Student: The target is an HTH_17 DNA-binding protein from Gemmata: MLTVTEAAEHACVSESLVYAWCADGTLPHTRMGRKGKRGTIRIAVEALDGVLSAFKVGARRSCSEHSENHRKDP

The starting nanobody is: QVQLVESGGGSAQPGGSLRLSCAVSGSIELIPEMGWFRQAPGKQRELVARIDPIRGTINYADSVKGRFTISRDNGWNTVYLQSNSLKPEDSAVYYCNVRAYDYDILPSQNYWGQGTQVTVSS

Structure prediction before any mutation:
């Protein structure tokens, strides 16, 4: 299970986008937390990979500052 | 800007077939939902078929199960509706709908085509 930060790193997207995916039901997730506080989101890697498969071909961004992951994602 | 372009509508005989297509273009990153709705005169718009590629699920209206098939292009933003065994009650304006993420806009937005008329003669 991944945190939002780990999921964003895995998918090469911002945390804001991962939160948006959770909020509108795009990304299956589990919410865990204490009363009166915003819970912690946990994401299965398999669910995250499902979202990545729904990206338009060539739309994924590189995870590294200098890496060109697009060449490895055709 | 996102655009949905529908094609494949027209007239059919009862028992005939039509294939509707919807090409989605523009600044689109991710499409978590896609589908077809229809609206006959004097009626509310109703869901015909929806695909959720992330969960791998497809939902059909009961009135079209076994006759209509929704699908999409493997590499891209085209959704199809193969409409077989057409009946006069299938006559309606058919609308393509996608829920999509634009690169620059959060949250996801719903986009609609202009509609394409399907007419099945009685």

How does it sit on the target?

Tutor: Every structure and binding effect here is computed rather than measured. Numbering is sequential along each chain, with no antibody scheme.

In the binder's CDR1, Leu30 rests against target Trp21, Val51, Ala54 and Phe55, and Glu29 pairs backbones with target Lys56. In CDR2, Ile54 lies across target Thr26, Gly50, Val51 and Ala54. CDR3 gathers around target Asp24, with a salt bridge from Arg99 and hydrogen bonds from Tyr101 and Ser108.

Student: The first round takes binder isoleucine 54 to serine, arginine 55 to serine and tyrosine 101 to methionine. What is the net effect?

Tutor: A large predicted loss in binding, with no reliable placement on the target. Serine offers little to replace Ile54's packing, and methionine cannot reproduce Tyr101's hydrogen bonds to target Asp24 and Thr26. Either could matter, but no single mutation can be blamed.

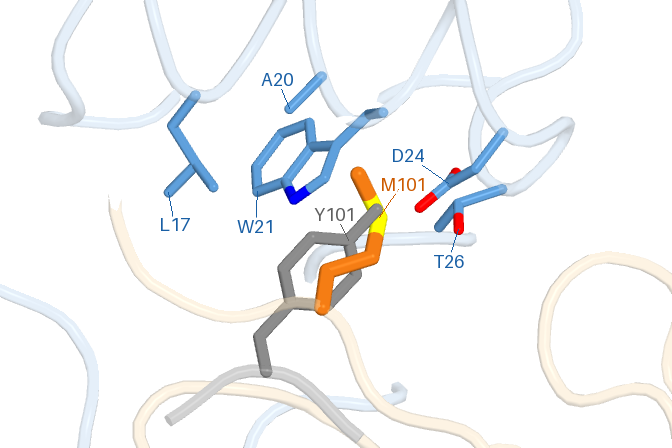
Tyrosine 101 to methionine is overlaid on the earlier pose near target Trp21, Asp24 and Thr26, with the old side chain gray, the new orange and the target blue. Only one of the repeated predictions is pictured each time, with dashes for its possible hydrogen bonds; the text goes by what most predictions agree on, which may be fewer bonds.

Student: What happens with isoleucine 31 to phenylalanine?

Tutor: Predicted binding deteriorates. Binder Ile31 only grazes target Ala54, and a ring may not fit there, though the variant's position is too uncertain to tell.

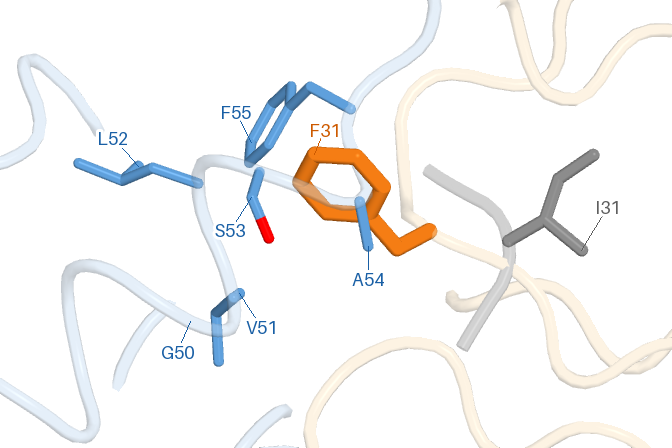
Isoleucine 31 to phenylalanine is overlaid on the earlier pose near target Ala54 and Phe55.

Student: How does arginine 55 to tyrosine rank against the baseline?

Tutor: Below it in predicted binding. Binder Arg55 hydrogen-bonds to the backbone of target Gly25. The variant has no dependable pose; perhaps a rigid ring cannot match arginine's flexible reach.

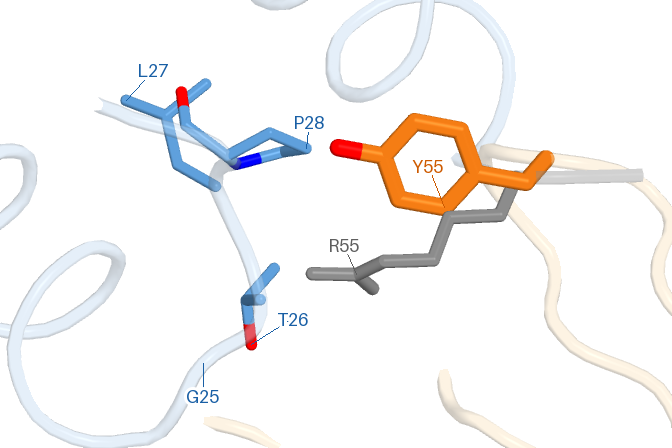
Arginine 55 to tyrosine is overlaid on the earlier pose near target Gly25 and Pro28.

Student: Does serine 108 to histidine enhance binding?

Tutor: No, computed binding is greatly diminished, and no clear arrangement emerges. The small serine hydrogen-bonds to target Asp24, where histidine may be too bulky.

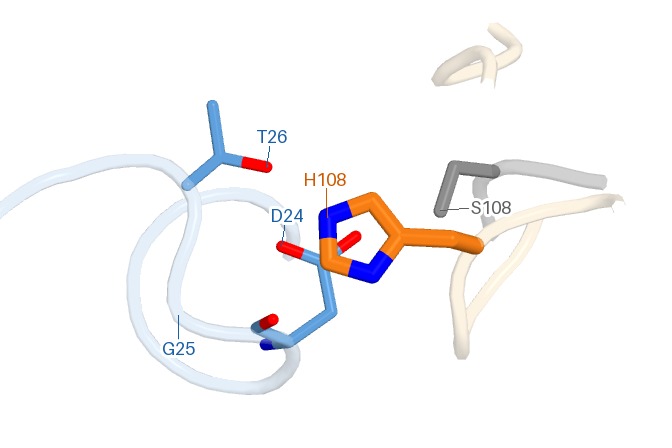
Serine 108 to histidine is overlaid on the earlier pose near target Asp24.

Student: How would you classify proline 53 to isoleucine?

Tutor: Predicted binding increases, and this becomes the baseline. Either residue only brushes target Ala54, and binder Ile54 loses its packing there, so the contacts do not explain the gain.

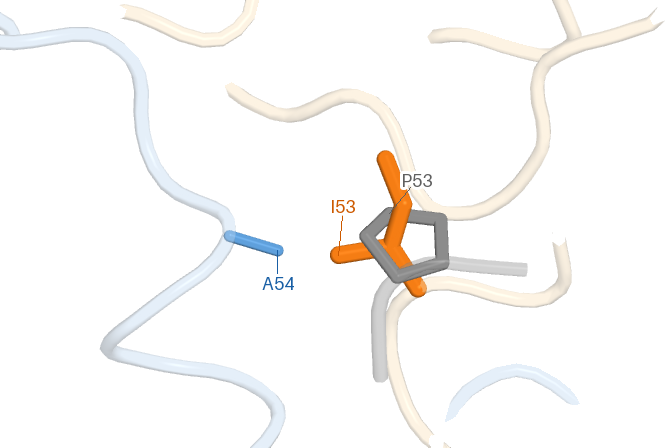
Proline 53 to isoleucine is shown beside target Ala54.

Student: Isoleucine 54 to valine: good idea or bad?

Tutor: Good; modelled affinity rises, and the mutation is carried forward. In the baseline, isoleucine touches target Thr26, Pro28 and Val51, whereas valine sits on Gly50 and Val51. New backbone hydrogen bonds link binder Ile31 to target Ala54 and binder Ser108 to target Asp24. The shorter side chain may let the binder settle closer.

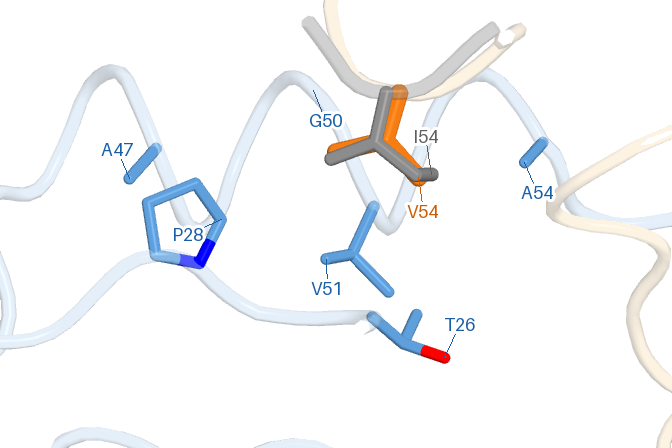
Isoleucine 54 to valine is shown among target Thr26, Pro28, Gly50 and Val51.

Student: What is the net effect of proline 107 to arginine?

Tutor: A large predicted loss, leaving the binder's placement unresolved. Proline hardly meets target Asp24, so direct contacts offer little explanation.

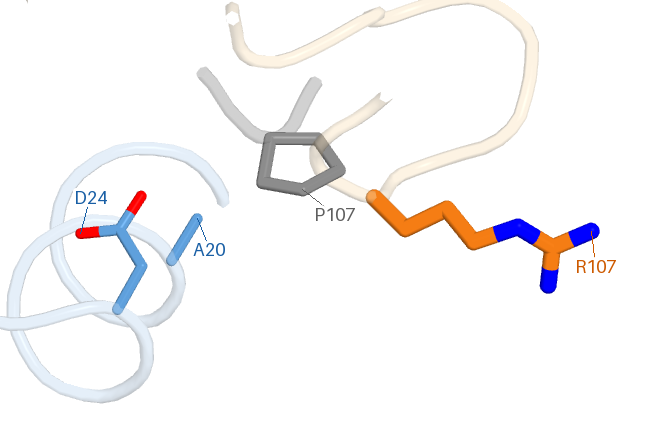
Proline 107 to arginine is shown near target Ala20 and Asp24.

Student: What happens with serine 108 to histidine on this baseline?

Tutor: Binding is expected to deteriorate sharply again. Serine now holds target Asp24 through both backbone and side chain. Histidine yields no trustworthy pose, consistent with crowding.

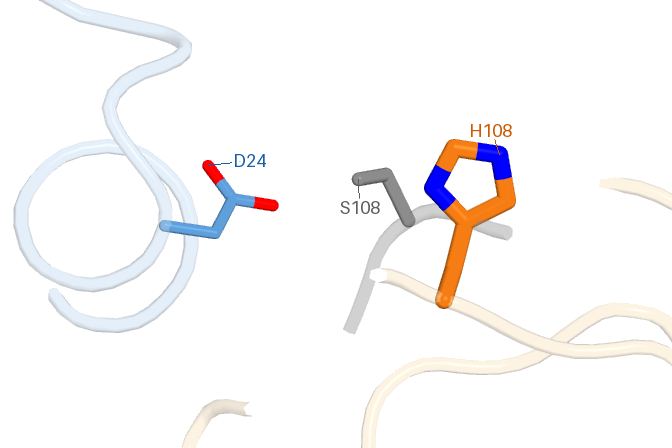
Serine 108 to histidine is shown beside target Asp24.

Student: How do valine 54 to isoleucine, tyrosine 101 to phenylalanine and proline 107 to arginine rank together?

Tutor: Far below the baseline in the predictions, without a settled pose. This reverses a helpful mutation, removes the hydroxyl that bonds to target Asp24 and Thr26, and adds an arginine that hurts alone. Their shares cannot be separated.

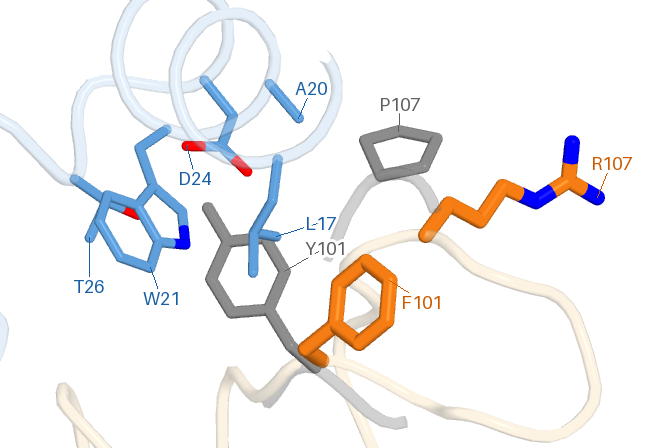
Tyrosine 101 to phenylalanine and proline 107 to arginine are overlaid on the earlier pose near target Trp21, Asp24 and Thr26.

Student: Is binding enhanced by isoleucine 31 to tryptophan?

Tutor: No, it is predicted to fall steeply. Binder Ile31 now pairs backbones with target Ala54. The variant cannot be placed reliably, but as with phenylalanine, bulk may obstruct CDR1's approach.

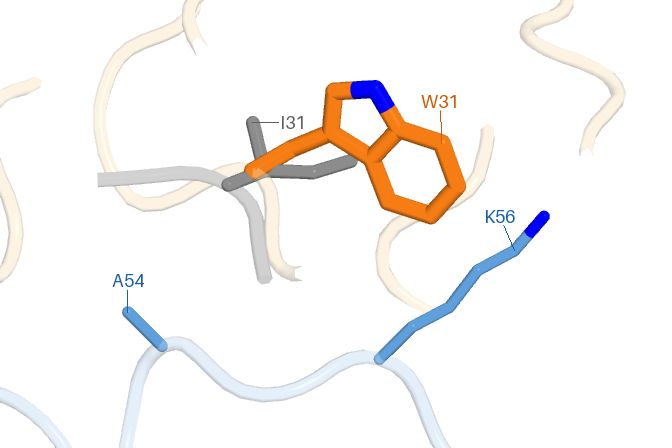
Isoleucine 31 to tryptophan is overlaid on the earlier pose near target Ala54 and Lys56.

Student: How would you classify tyrosine 101 to phenylalanine, tyrosine 103 to phenylalanine and proline 107 to arginine together?

Tutor: Computed binding increases, and all three enter the baseline. Binder Phe101 gives up tyrosine's hydrogen bonds and lies against target Leu17, Trp21 and Asp24. Where binder Tyr103 only skims target Ala59, Phe103 engages target Leu17 and Phe55. Binder Arg107 scarcely reaches target Asp24. Elsewhere, binder Glu29 gains contact with target Ala59 and binder Val54 with target Pro28, while binder Arg55 loses its bond to target Gly25.

Hydrophobic packing may outweigh the lost bonds. The earlier trio shares Phe101 and Arg107 but has Ile54 and Tyr103, so context evidently matters, and no mutation earns the credit alone.

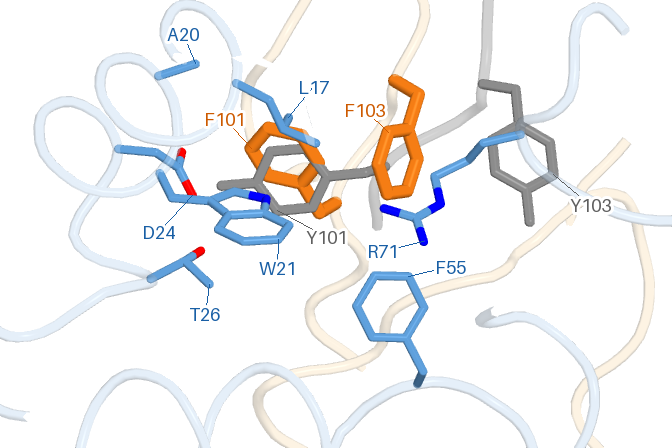
Tyrosine 101 to phenylalanine and tyrosine 103 to phenylalanine are shown with target Leu17, Trp21, Asp24 and Phe55.

Student: Is isoleucine 31 to leucine a good idea or a bad one?

Tutor: Neither; predicted binding holds steady, and the baseline keeps isoleucine. The backbone bond to target Ala54 survives, plausibly because the side chains are similar in size. Binder Phe103 adds a contact with target Pro74, without evident benefit.

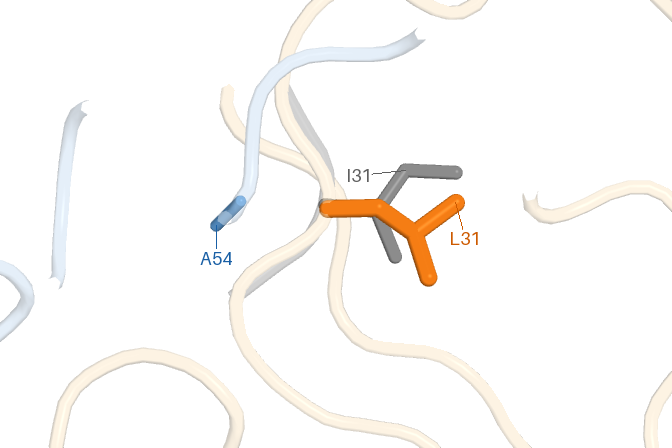
Isoleucine 31 to leucine is shown beside target Ala54.

Student: What is the net effect of leucine 30 to isoleucine?

Tutor: A net loss in modelled binding. Isoleucine keeps target Trp21, Ala54 and Phe55 but loses Val51. Branching nearer the backbone seems to fill this hydrophobic patch less well.

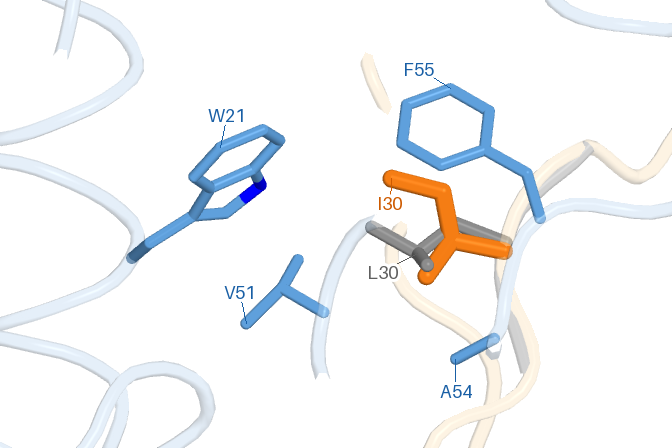
Leucine 30 to isoleucine is shown among target Trp21, Val51, Ala54 and Phe55.

Student: What happens with leucine 30 to valine, valine 54 to isoleucine and phenylalanine 103 to tyrosine?

Tutor: Predicted binding deteriorates greatly. Binder Val30 misses target Trp21 and Val51, and binder Tyr103 loses target Phe55. Binder Ile54 picks up target Thr26, but binder Pro32 loses it, and binder Arg55 leaves target Pro28. Thinner hydrophobic coverage is a likely cause, though the mutations are not isolated.

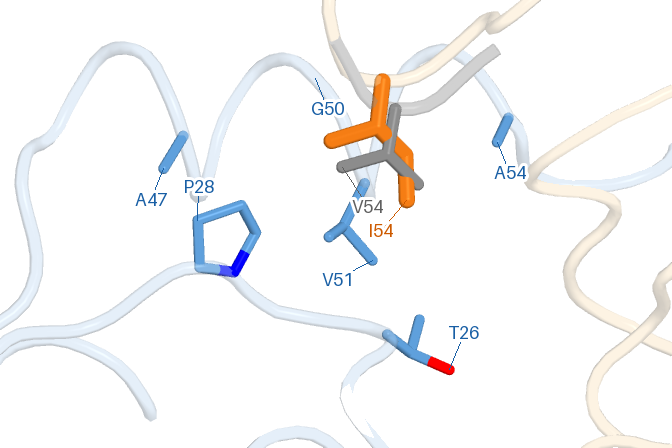
Valine 54 to isoleucine is shown among target Thr26, Pro28, Gly50 and Val51.

Student: Where does the combination of isoleucine 31 to alanine, arginine 99 to leucine and phenylalanine 101 to histidine rank?

Tutor: Far below the baseline in computed binding, with no credible pose. Leucine cannot replace Arg99's salt bridge to target Asp24 or hydrogen bond to Thr26, and histidine brings polarity beside target Leu17 and Trp21. Any of the three mutations may contribute.

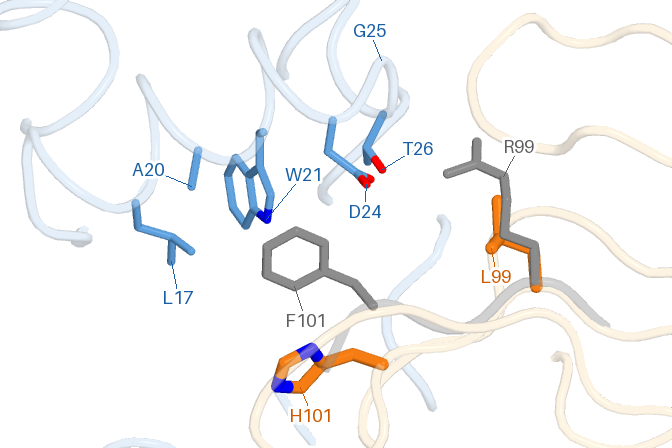
Phenylalanine 101 to histidine and arginine 99 to leucine are overlaid on the earlier pose near target Trp21, Asp24 and Thr26.

Student: Does proline 32 to leucine enhance binding?

Tutor: No, predicted binding is diminished. Both residues touch target Thr26, but binder Arg99 loses its hydrogen bond there and binder Arg55 its contact with target Pro28. The larger leucine may displace its neighbors.

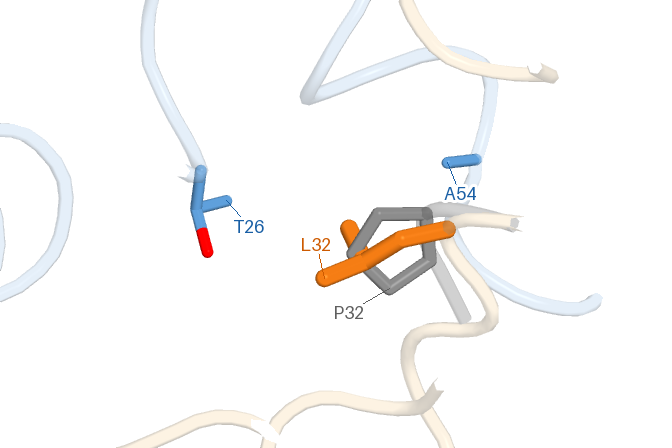
Proline 32 to leucine is shown with target Thr26 and Ala54.

Student: How would you classify serine 108 to tyrosine?

Tutor: Expected binding decreases greatly, and the pose is uncertain. Tyrosine has a hydroxyl too, but its ring probably prevents serine's close bonding to target Asp24, as histidine's may.

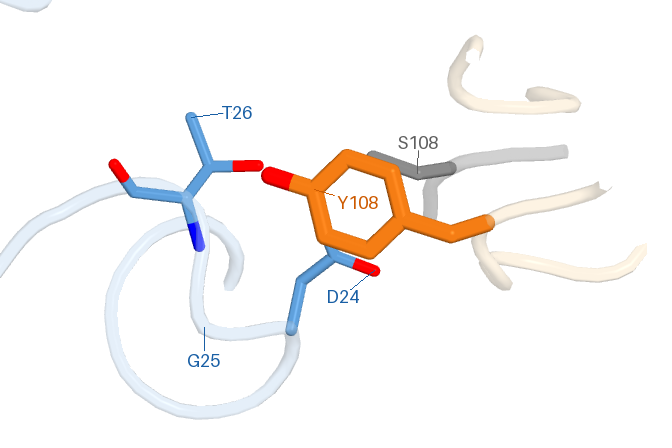
Serine 108 to tyrosine is overlaid on the earlier pose near target Asp24 and Thr26.

Student: Which design is best overall?

Tutor: The one carrying proline 53 to isoleucine, isoleucine 54 to valine, tyrosine 101 to phenylalanine, tyrosine 103 to phenylalanine and proline 107 to arginine. It is predicted to bind far better than the start, with a confidently modelled interface.

Its sequence is: QVQLVESGGGSAQPGGSLRLSCAVSGSIELIPEMGWFRQAPGKQRELVARIDIVRGTINYADSVKGRFTISRDNGWNTVYLQSNSLKPEDSAVYYCNVRAFDFDILRSQNYWGQGTQVTVSS

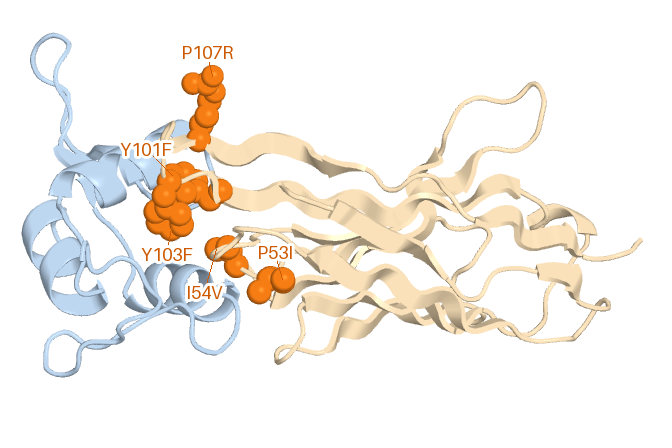
The whole complex shows the target in pale blue, the binder in pale orange and the mutated side chains as orange spheres.

Student: What does this target want from a binder?

Tutor: The predictions favor well-fitted hydrophobic side chains: binder Leu30 against target Trp21, Val51, Ala54 and Phe55, and compact Val54 against target Pro28, Gly50 and Val51, with binder Ile53 next door. Binder Phe101 and Phe103 cover target Leu17, Trp21 and Phe55, though they are supported only as a set with Arg107. Around target Asp24, the favored partners are a positive Arg99 and a small, hydrogen-bonding Ser108. Binder Glu29 and Ile31 add backbone bonds to target Lys56 and Ala54, and leucine serves about equally at 31.

The predictions argue against aromatic rings at binder positions 31, 55 and 108, branching near the backbone at 30, leucine at 32, and arginine at 107 on its own.